# Side-chain swaps at a nanobody interface with a BadM/Rrf2 family regulator

The target was a bacterial transcriptional regulator of the BadM/Rrf2 family.

Target sequence: MKINMETDYALRIMRCIAGRDSVTDAKTVSELVGVSLRFTLKILGKLTAGGVLLSHKGANGGYELSRPADRITMRQIIEIIDGPLVISRCLSENFVCRHENGTDSCDCFFNRVFDEINMTIAAKLDSVTIADAVIGRERAN

Starting nanobody, numbered sequentially along its chain: QVQLQESGGGLVQAGGSLRLSCAASGSIVSNNVLTWYRQAPGKQREWVATMDISGPAEYASSVEGRFTLSRDNAKNTVYLQMNSLKPEDTAVYYCNLMREDDNYWGQGTQVTVSS

Predicted structure:
Amino acid sequence: MKINMETDYALRIMRCIAGRDSVTDAKTVSELVGVSLRFTLKILGKLTAGGVLLSHKGANGGYELSRPADRITMRQIIEIIDGPLVISRCLSENFVCRHENGTDSCDCFFNRVFDEINMTIAAKLDSVTIADAVIGRERAN
Amino acid sequence: QVQLQESGGGLVQAGGSLRLSCAASGSIVSNNVLTWYRQAPGKQREWVATMDISGPAEYASSVEGRFTLSRDNAKNTVYLQMNSLKPEDTAVYYCNLMREDDNYWGQGTQVTVSS
């Protein structure tokens, strides 16, 4: 699994917004995170469509969390940006294991091992919230 | 453009139940995130529950176990089943539909829970 640049910035944008007391406009987010306004708007759109941000239009508009920061996980953000968390082609819903002559059997030993690893990664990402990220930044910085 | 209409509010005794409905114009409920909020007089708007496209519904701690979201894509409607109601649940309930990079609000429906 490889976290791309867009996903990294999405996590930072969510942490930025979560650390503020009010609706935050995209220009302010762009400045605080250090990402171009155009790229910031792209990511904000995805996060809004994914249901973790609430957008407001108008001169006093911007973005806020759609729900409390302790109810938004790293996994949710990663999957909004990158799609379902899958470490192996065998775990993809479009993959057909050819172990049994072109059947779609899934009794492959290595597929089971990768499924267990994938579940472990998902559980860890589900355990880390945006609230944790805000607290962690305050302590490290 | 999307129009949302909440209904099903009213007066109920503590321990009672109500089912709120949020009907959307067009066939848009099936592929969008829908959220219920509530706001009591003099308080800030509170997140109640969210149902996204592919994940399970999520609930605020104050309502978990008592409230249930469901959707009926054929009727383009989302429901909030509210059981074991408490006076603290008294508020105006709003549905919100998140679509693309925008969101839409209903007008709200009053829920009053008497002790």

Every structure and every effect on binding described here was computed, and none was measured.

## CDR3 and the neighboring CDR2 surface

The first step was N103→H in the binder's CDR3, and its predicted effect was, in a word, unfavorable. N103 had rested against the target's strand at L54 and hydrogen-bonded to S55, including its backbone. With histidine the complex could not be placed reliably, perhaps because the larger ring fitted poorly beside the strand. The starting design remained the running best.

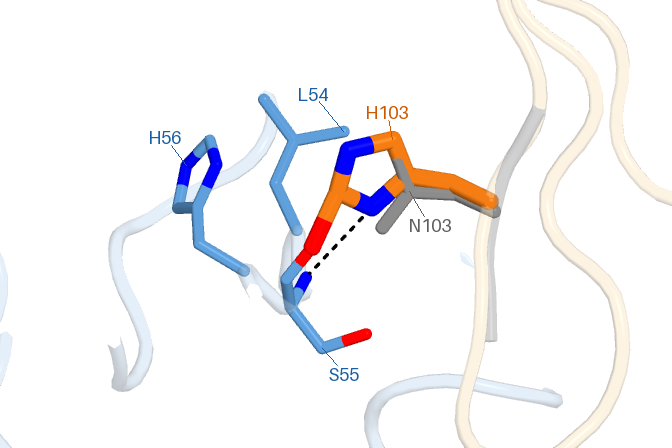
N103→H beside target L54, S55 and H56, with the old side chain gray, the new one orange and target residues blue. Only one of the repeated predictions is pictured each time, with dashes for its possible hydrogen bonds; the text counts only contacts that most of the models share.

Compared with the running best, T50→E in CDR2 was predicted to reduce affinity sharply. The binder's T50 had only grazed target R67. Although a glutamate might have paired with that arginine, no dependable binding arrangement emerged, suggesting that a longer, charged side chain was hard to accommodate. Threonine was kept.

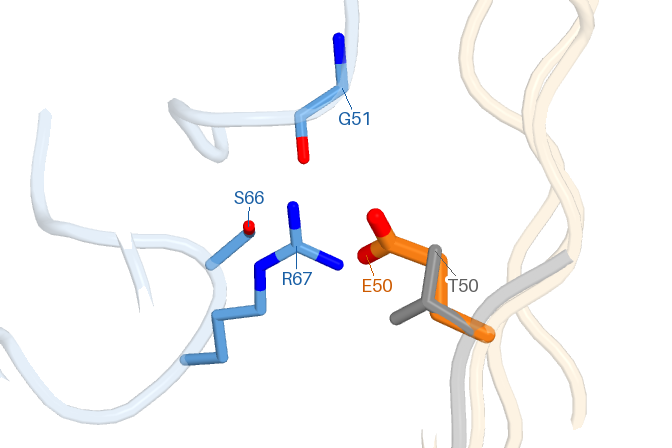
T50→E near target G51, S66 and R67, with the variant laid onto the earlier design's pose.

Modelled with the target, the CDR3 variant D101→E seemed no different as a binder. Its backbone still hydrogen-bonded to target S55, and the longer side chain reached target G45. A bond made through the main chain can survive a change of side chain, which probably explained the tolerance. The swap was not adopted.

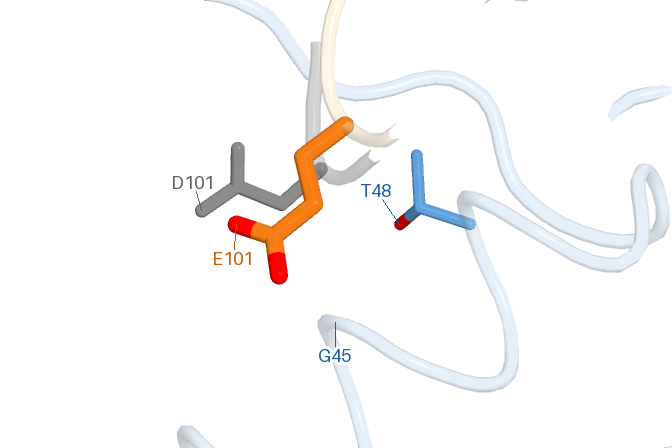
D101→E near target G45 and T48.

With E100→P in CDR3, the nanobody was expected to bind more strongly. E100 had formed a backbone-to-backbone hydrogen bond with target A49, whereas proline packed against the target's helix at G45 and A49. Glycine and alanine leave a shallow surface that a compact ring can cover, and proline may also have steadied the loop. This variant became the running best.

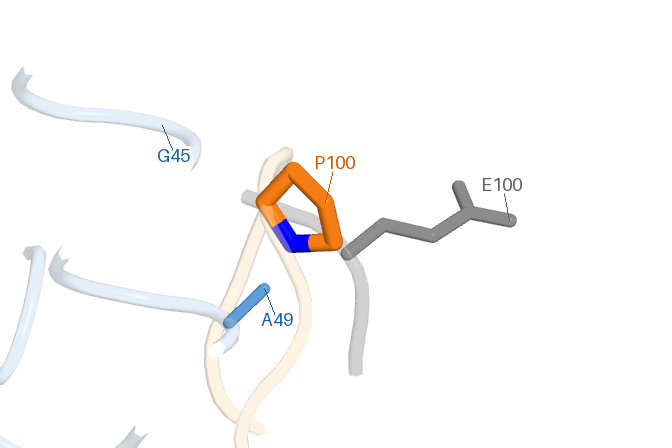
E100→P beside target G45 and A49.

The predicted verdict on the next step, P100→Y, was a loss. Tyrosine kept the packing on target G45 and A49, extended it to K46 and hydrogen-bonded to the backbone of K42. These contacts did not explain the decline, though they showed that a wider footprint need not score better. Proline stayed.

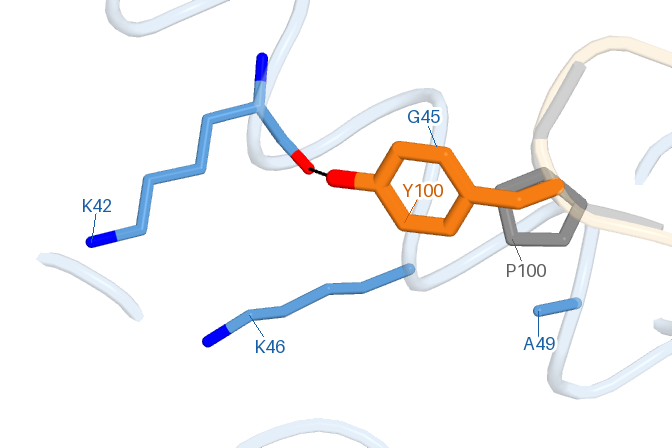
P100→Y with target K42, G45, K46 and A49.

P100→K was predicted to preserve the affinity of the running best. Lysine packed on target G45 but not A49, and the binder's D102 no longer leaned on target K57. That these losses cost so little suggested that proline's ring was not the only acceptable solution here. The running best was unchanged.

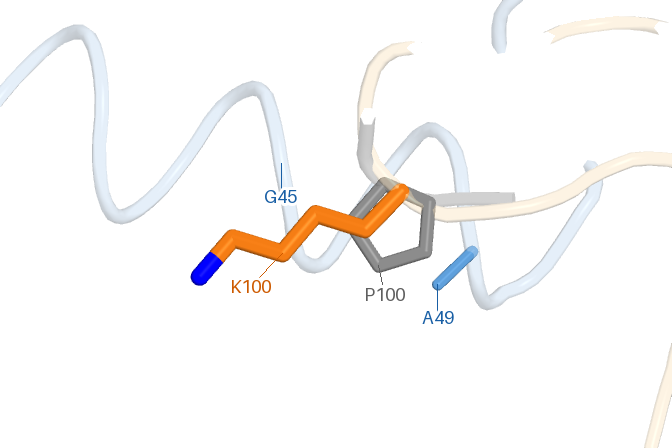
P100→K near target G45 and A49.

The variant combining T50→I and E58→V in CDR2 appeared a much weaker binder in the model, and no trustworthy complex was obtained. The binder's E58 had formed a salt bridge with target R67 and a hydrogen bond with Q76, neither of which a valine side chain can supply. Isoleucine also enlarged position 50, so the damage could not be assigned to either swap. Both were discarded.

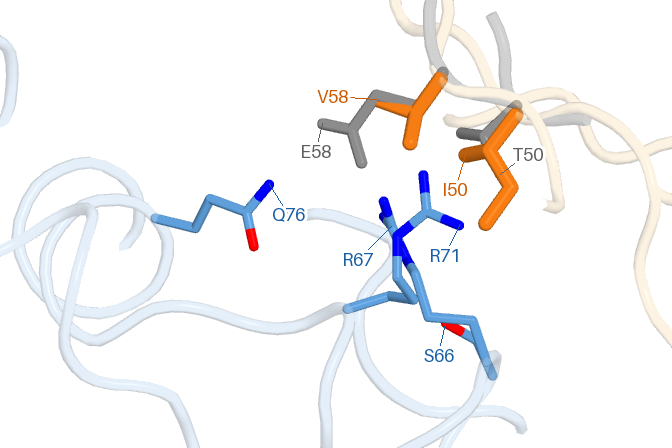
T50→I and E58→V near target S66, R67, R71 and Q76, with the variant laid onto the earlier design's pose.

Given M98→F and D102→P together in CDR3, the nanobody was expected to bind far less strongly. The flexible M98 had lain against target G51, L54 and S66, while D102 had packed on target K57 and paired with its charge. The variant's placement was uncertain. A rigid aromatic ring, a lost charge or a constrained backbone could each have been responsible, and neither swap was retained.

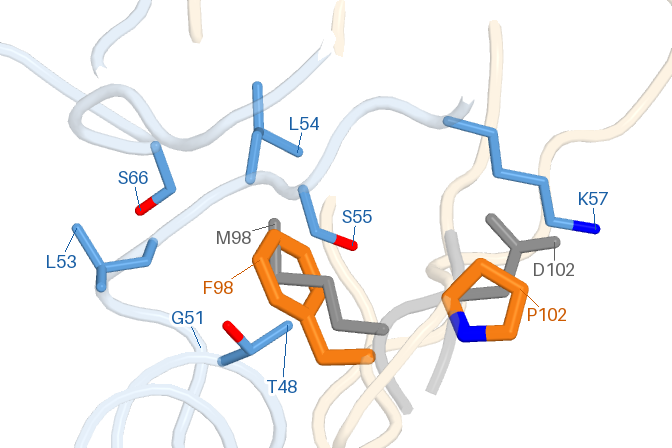
M98→F and D102→P with target T48, G51, L53, L54, S55, K57 and S66.

## The CDR2 and CDR3 flanks of the interface

G55→W in CDR2 and N103→S in CDR3 together amounted to a predicted improvement. The binder's G55 had made no consistent contact, but tryptophan spread across target R75, Q76 and E79, whose long side chains offer surface for a broad ring. S103 kept the hydrogen bond to the backbone of target S55 while giving up asparagine's other contacts. The new packing was a plausible source of the gain, although neither swap was tested alone. Both entered the running best.

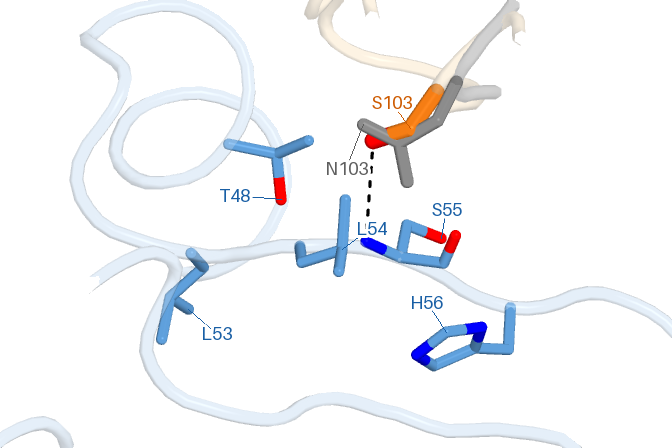
N103→S beside target T48, L53, L54, S55 and H56.

V33→Q in CDR1 with M98→H in CDR3 was predicted to lower affinity greatly. V33 had covered target G50 and G51; glutamine packed on G50 and bonded to its backbone, but left G51. Histidine touched target A49 and G51, whereas methionine had touched G51 and S66, and the binder's Y37 now packed on S66. The glycine patch may have suited nonpolar partners better, but the swaps could not be separated. The pair was set aside.

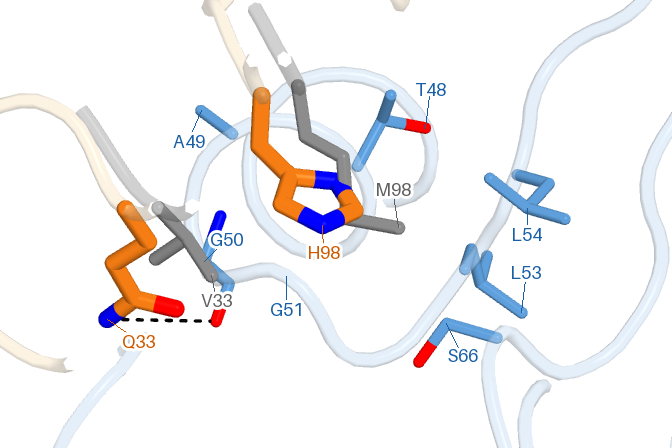
V33→Q and M98→H with target T48, A49, G50, G51, L53, L54 and S66.

The CDR3 variant carrying D102→L and S103→E was seemingly a far poorer binder when modelled, with no credible placement on the target. Leucine could not reproduce the salt bridge from D102 to target K57. Glutamate put a longer, charged group where serine had bonded to the backbone of target S55. Either could have disturbed the loop, and the running best stood.

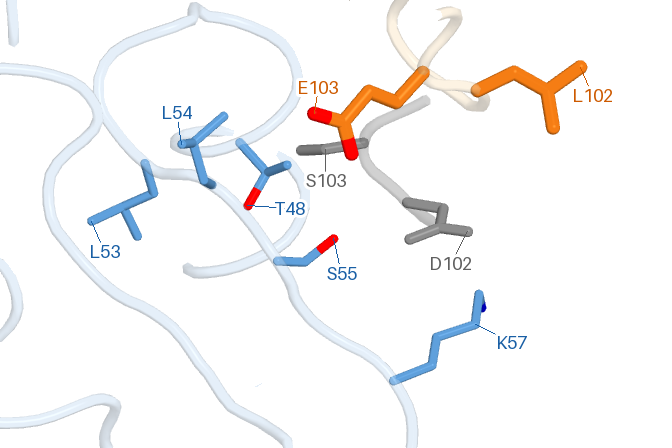
D102→L and S103→E near target T48, L53, L54, S55 and K57.

After D52→F in CDR2, the nanobody was expected to bind much more strongly. Aspartate had merely brushed target G50, whereas phenylalanine packed on target R67. An aromatic face suits both the aliphatic stem and the flat charged head of arginine. The binder's W55 also changed partners, leaving target R75, packing on I80 and hydrogen-bonding to E79. The benefit may therefore have come from both rings settling together. F52 joined the running best.

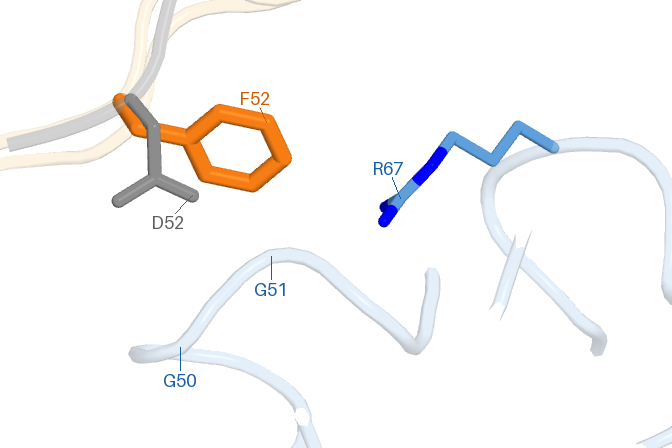
D52→F beside target G50, G51 and R67.

In a word, Y59→S in CDR2 was neutral in the prediction. The hydrogen bond to target R71 came from the binder's backbone and persisted with serine, so the aromatic ring apparently contributed little. Tyrosine was left in place.

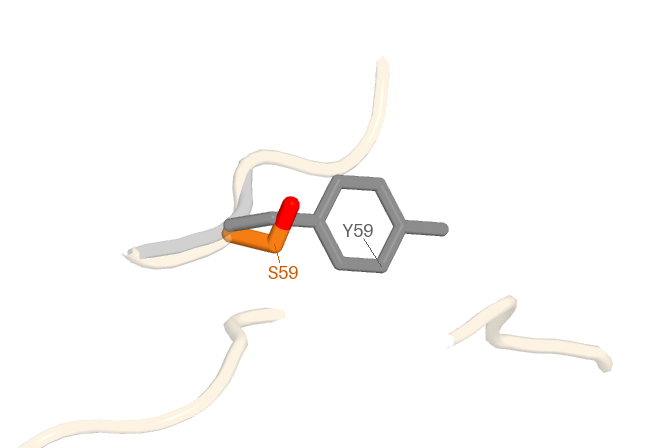
Y59→S, with no target residue close enough to be drawn.

Relative to the running best, S103→Y in CDR3 was predicted to weaken binding severely. Serine's bond to the backbone of target S55 gave way to a complex that could not be modelled with confidence. Together with the histidine and glutamate variants, this suggested that the site had room for serine or asparagine but little more. Serine was retained.

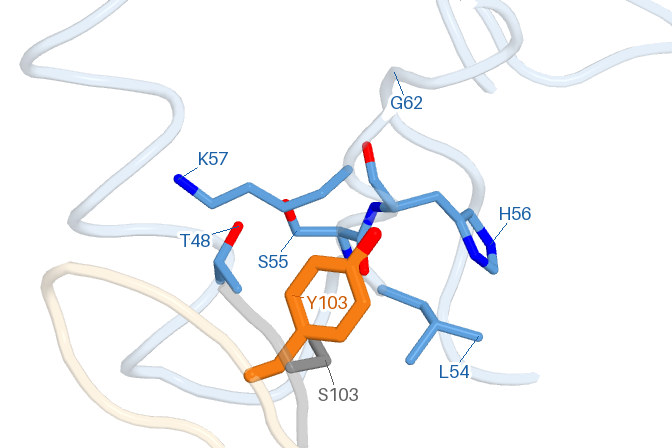
S103→Y near target T48, L54, S55, H56, K57 and G62, with the variant laid onto the earlier design's pose.

The modelled D102→E variant seemed to bind about as well as the running best. In this background the binder's D102 packed on target K57 without a salt bridge, and the longer glutamate restored one while keeping the packing. Exposed ion pairs compete with water, which might explain the absence of a gain. The swap was not carried forward.

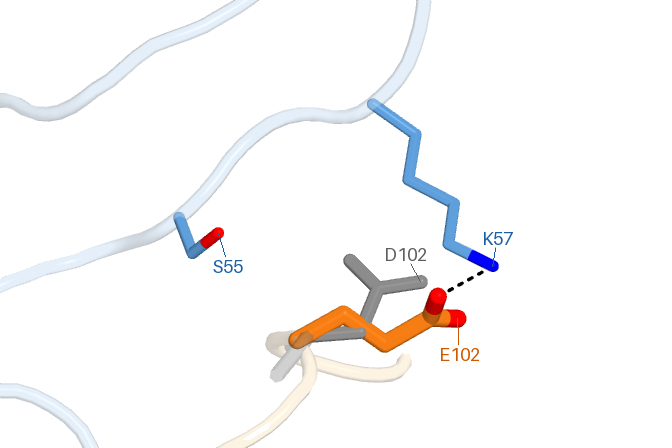
D102→E near target S55 and K57.

With W55→H in CDR2 and P100→T in CDR3, the nanobody was expected to bind much less strongly, and it docked differently. W55 had packed on target Q76 and I80 and bonded to E79; histidine instead bonded to Q76 and packed on Q76 and D126. Position 100 left target G45 and A49, with threonine making a backbone bond to K46 and touching D82. These contacts reflected the altered pose, so neither swap could be blamed alone. Both were rejected.

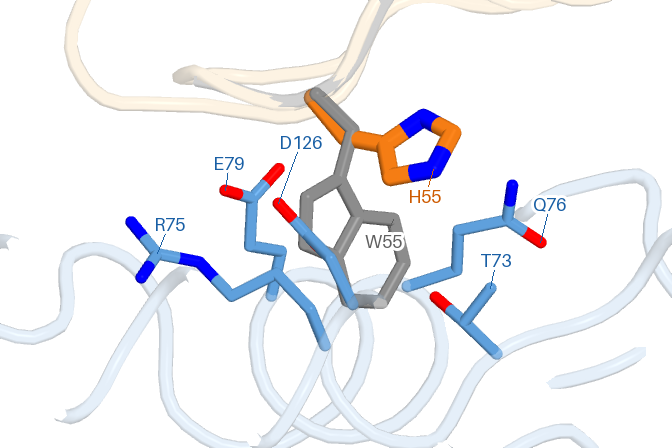
W55→H with target T73, R75, Q76, E79 and D126, with the old binder laid onto the new pose.

## The assembled interface

The overall best design carried D52→F, G55→W, E100→P and N103→S. It was predicted to bind far better than the starting nanobody, through a confidently modelled interface.

Final sequence: QVQLQESGGGLVQAGGSLRLSCAASGSIVSNNVLTWYRQAPGKQREWVATMFISWPAEYASSVEGRFTLSRDNAKNTVYLQMNSLKPEDTAVYYCNLMRPDDSYWGQGTQVTVSS

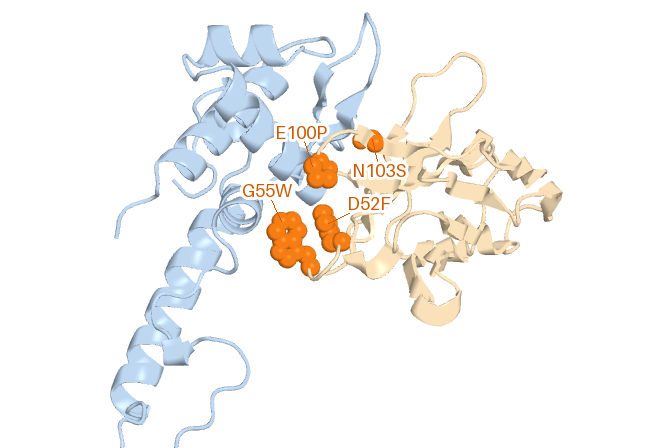
The whole final complex, with the target pale blue, the binder pale orange and side chains that differ from the start as orange spheres.

## What the target wants from a binder

The predictions favored aromatic side chains in CDR2, with F52 against target R67 and W55 across target Q76, E79 and I80. They also supported keeping the small T50 and the acidic E58, which engaged target R67 and Q76. The framework contacts were never varied: binder Y37 met target S66, R45 paired with E64, W47 lay on R67, P68 and R71, and W105 covered L54.

Around target G50 and G51, the models favored retaining the binder's nonpolar V33 and M98, although these, like E58, were changed only in paired swaps. Binder position 100 did best with proline or lysine against the target helix, position 102 accepted either acid beside target K57, and position 103 suited a small polar residue beside target S55. Binder positions 59 and 101, which bonded through their backbones, tolerated the swaps tried.

The predictions argued against glutamate at binder position 50, tyrosine at 100 and rings at 103. Added contacts alone did not ensure a gain, and the clearest predicted advance came from placing an aromatic ring where the binder had scarcely reached the target.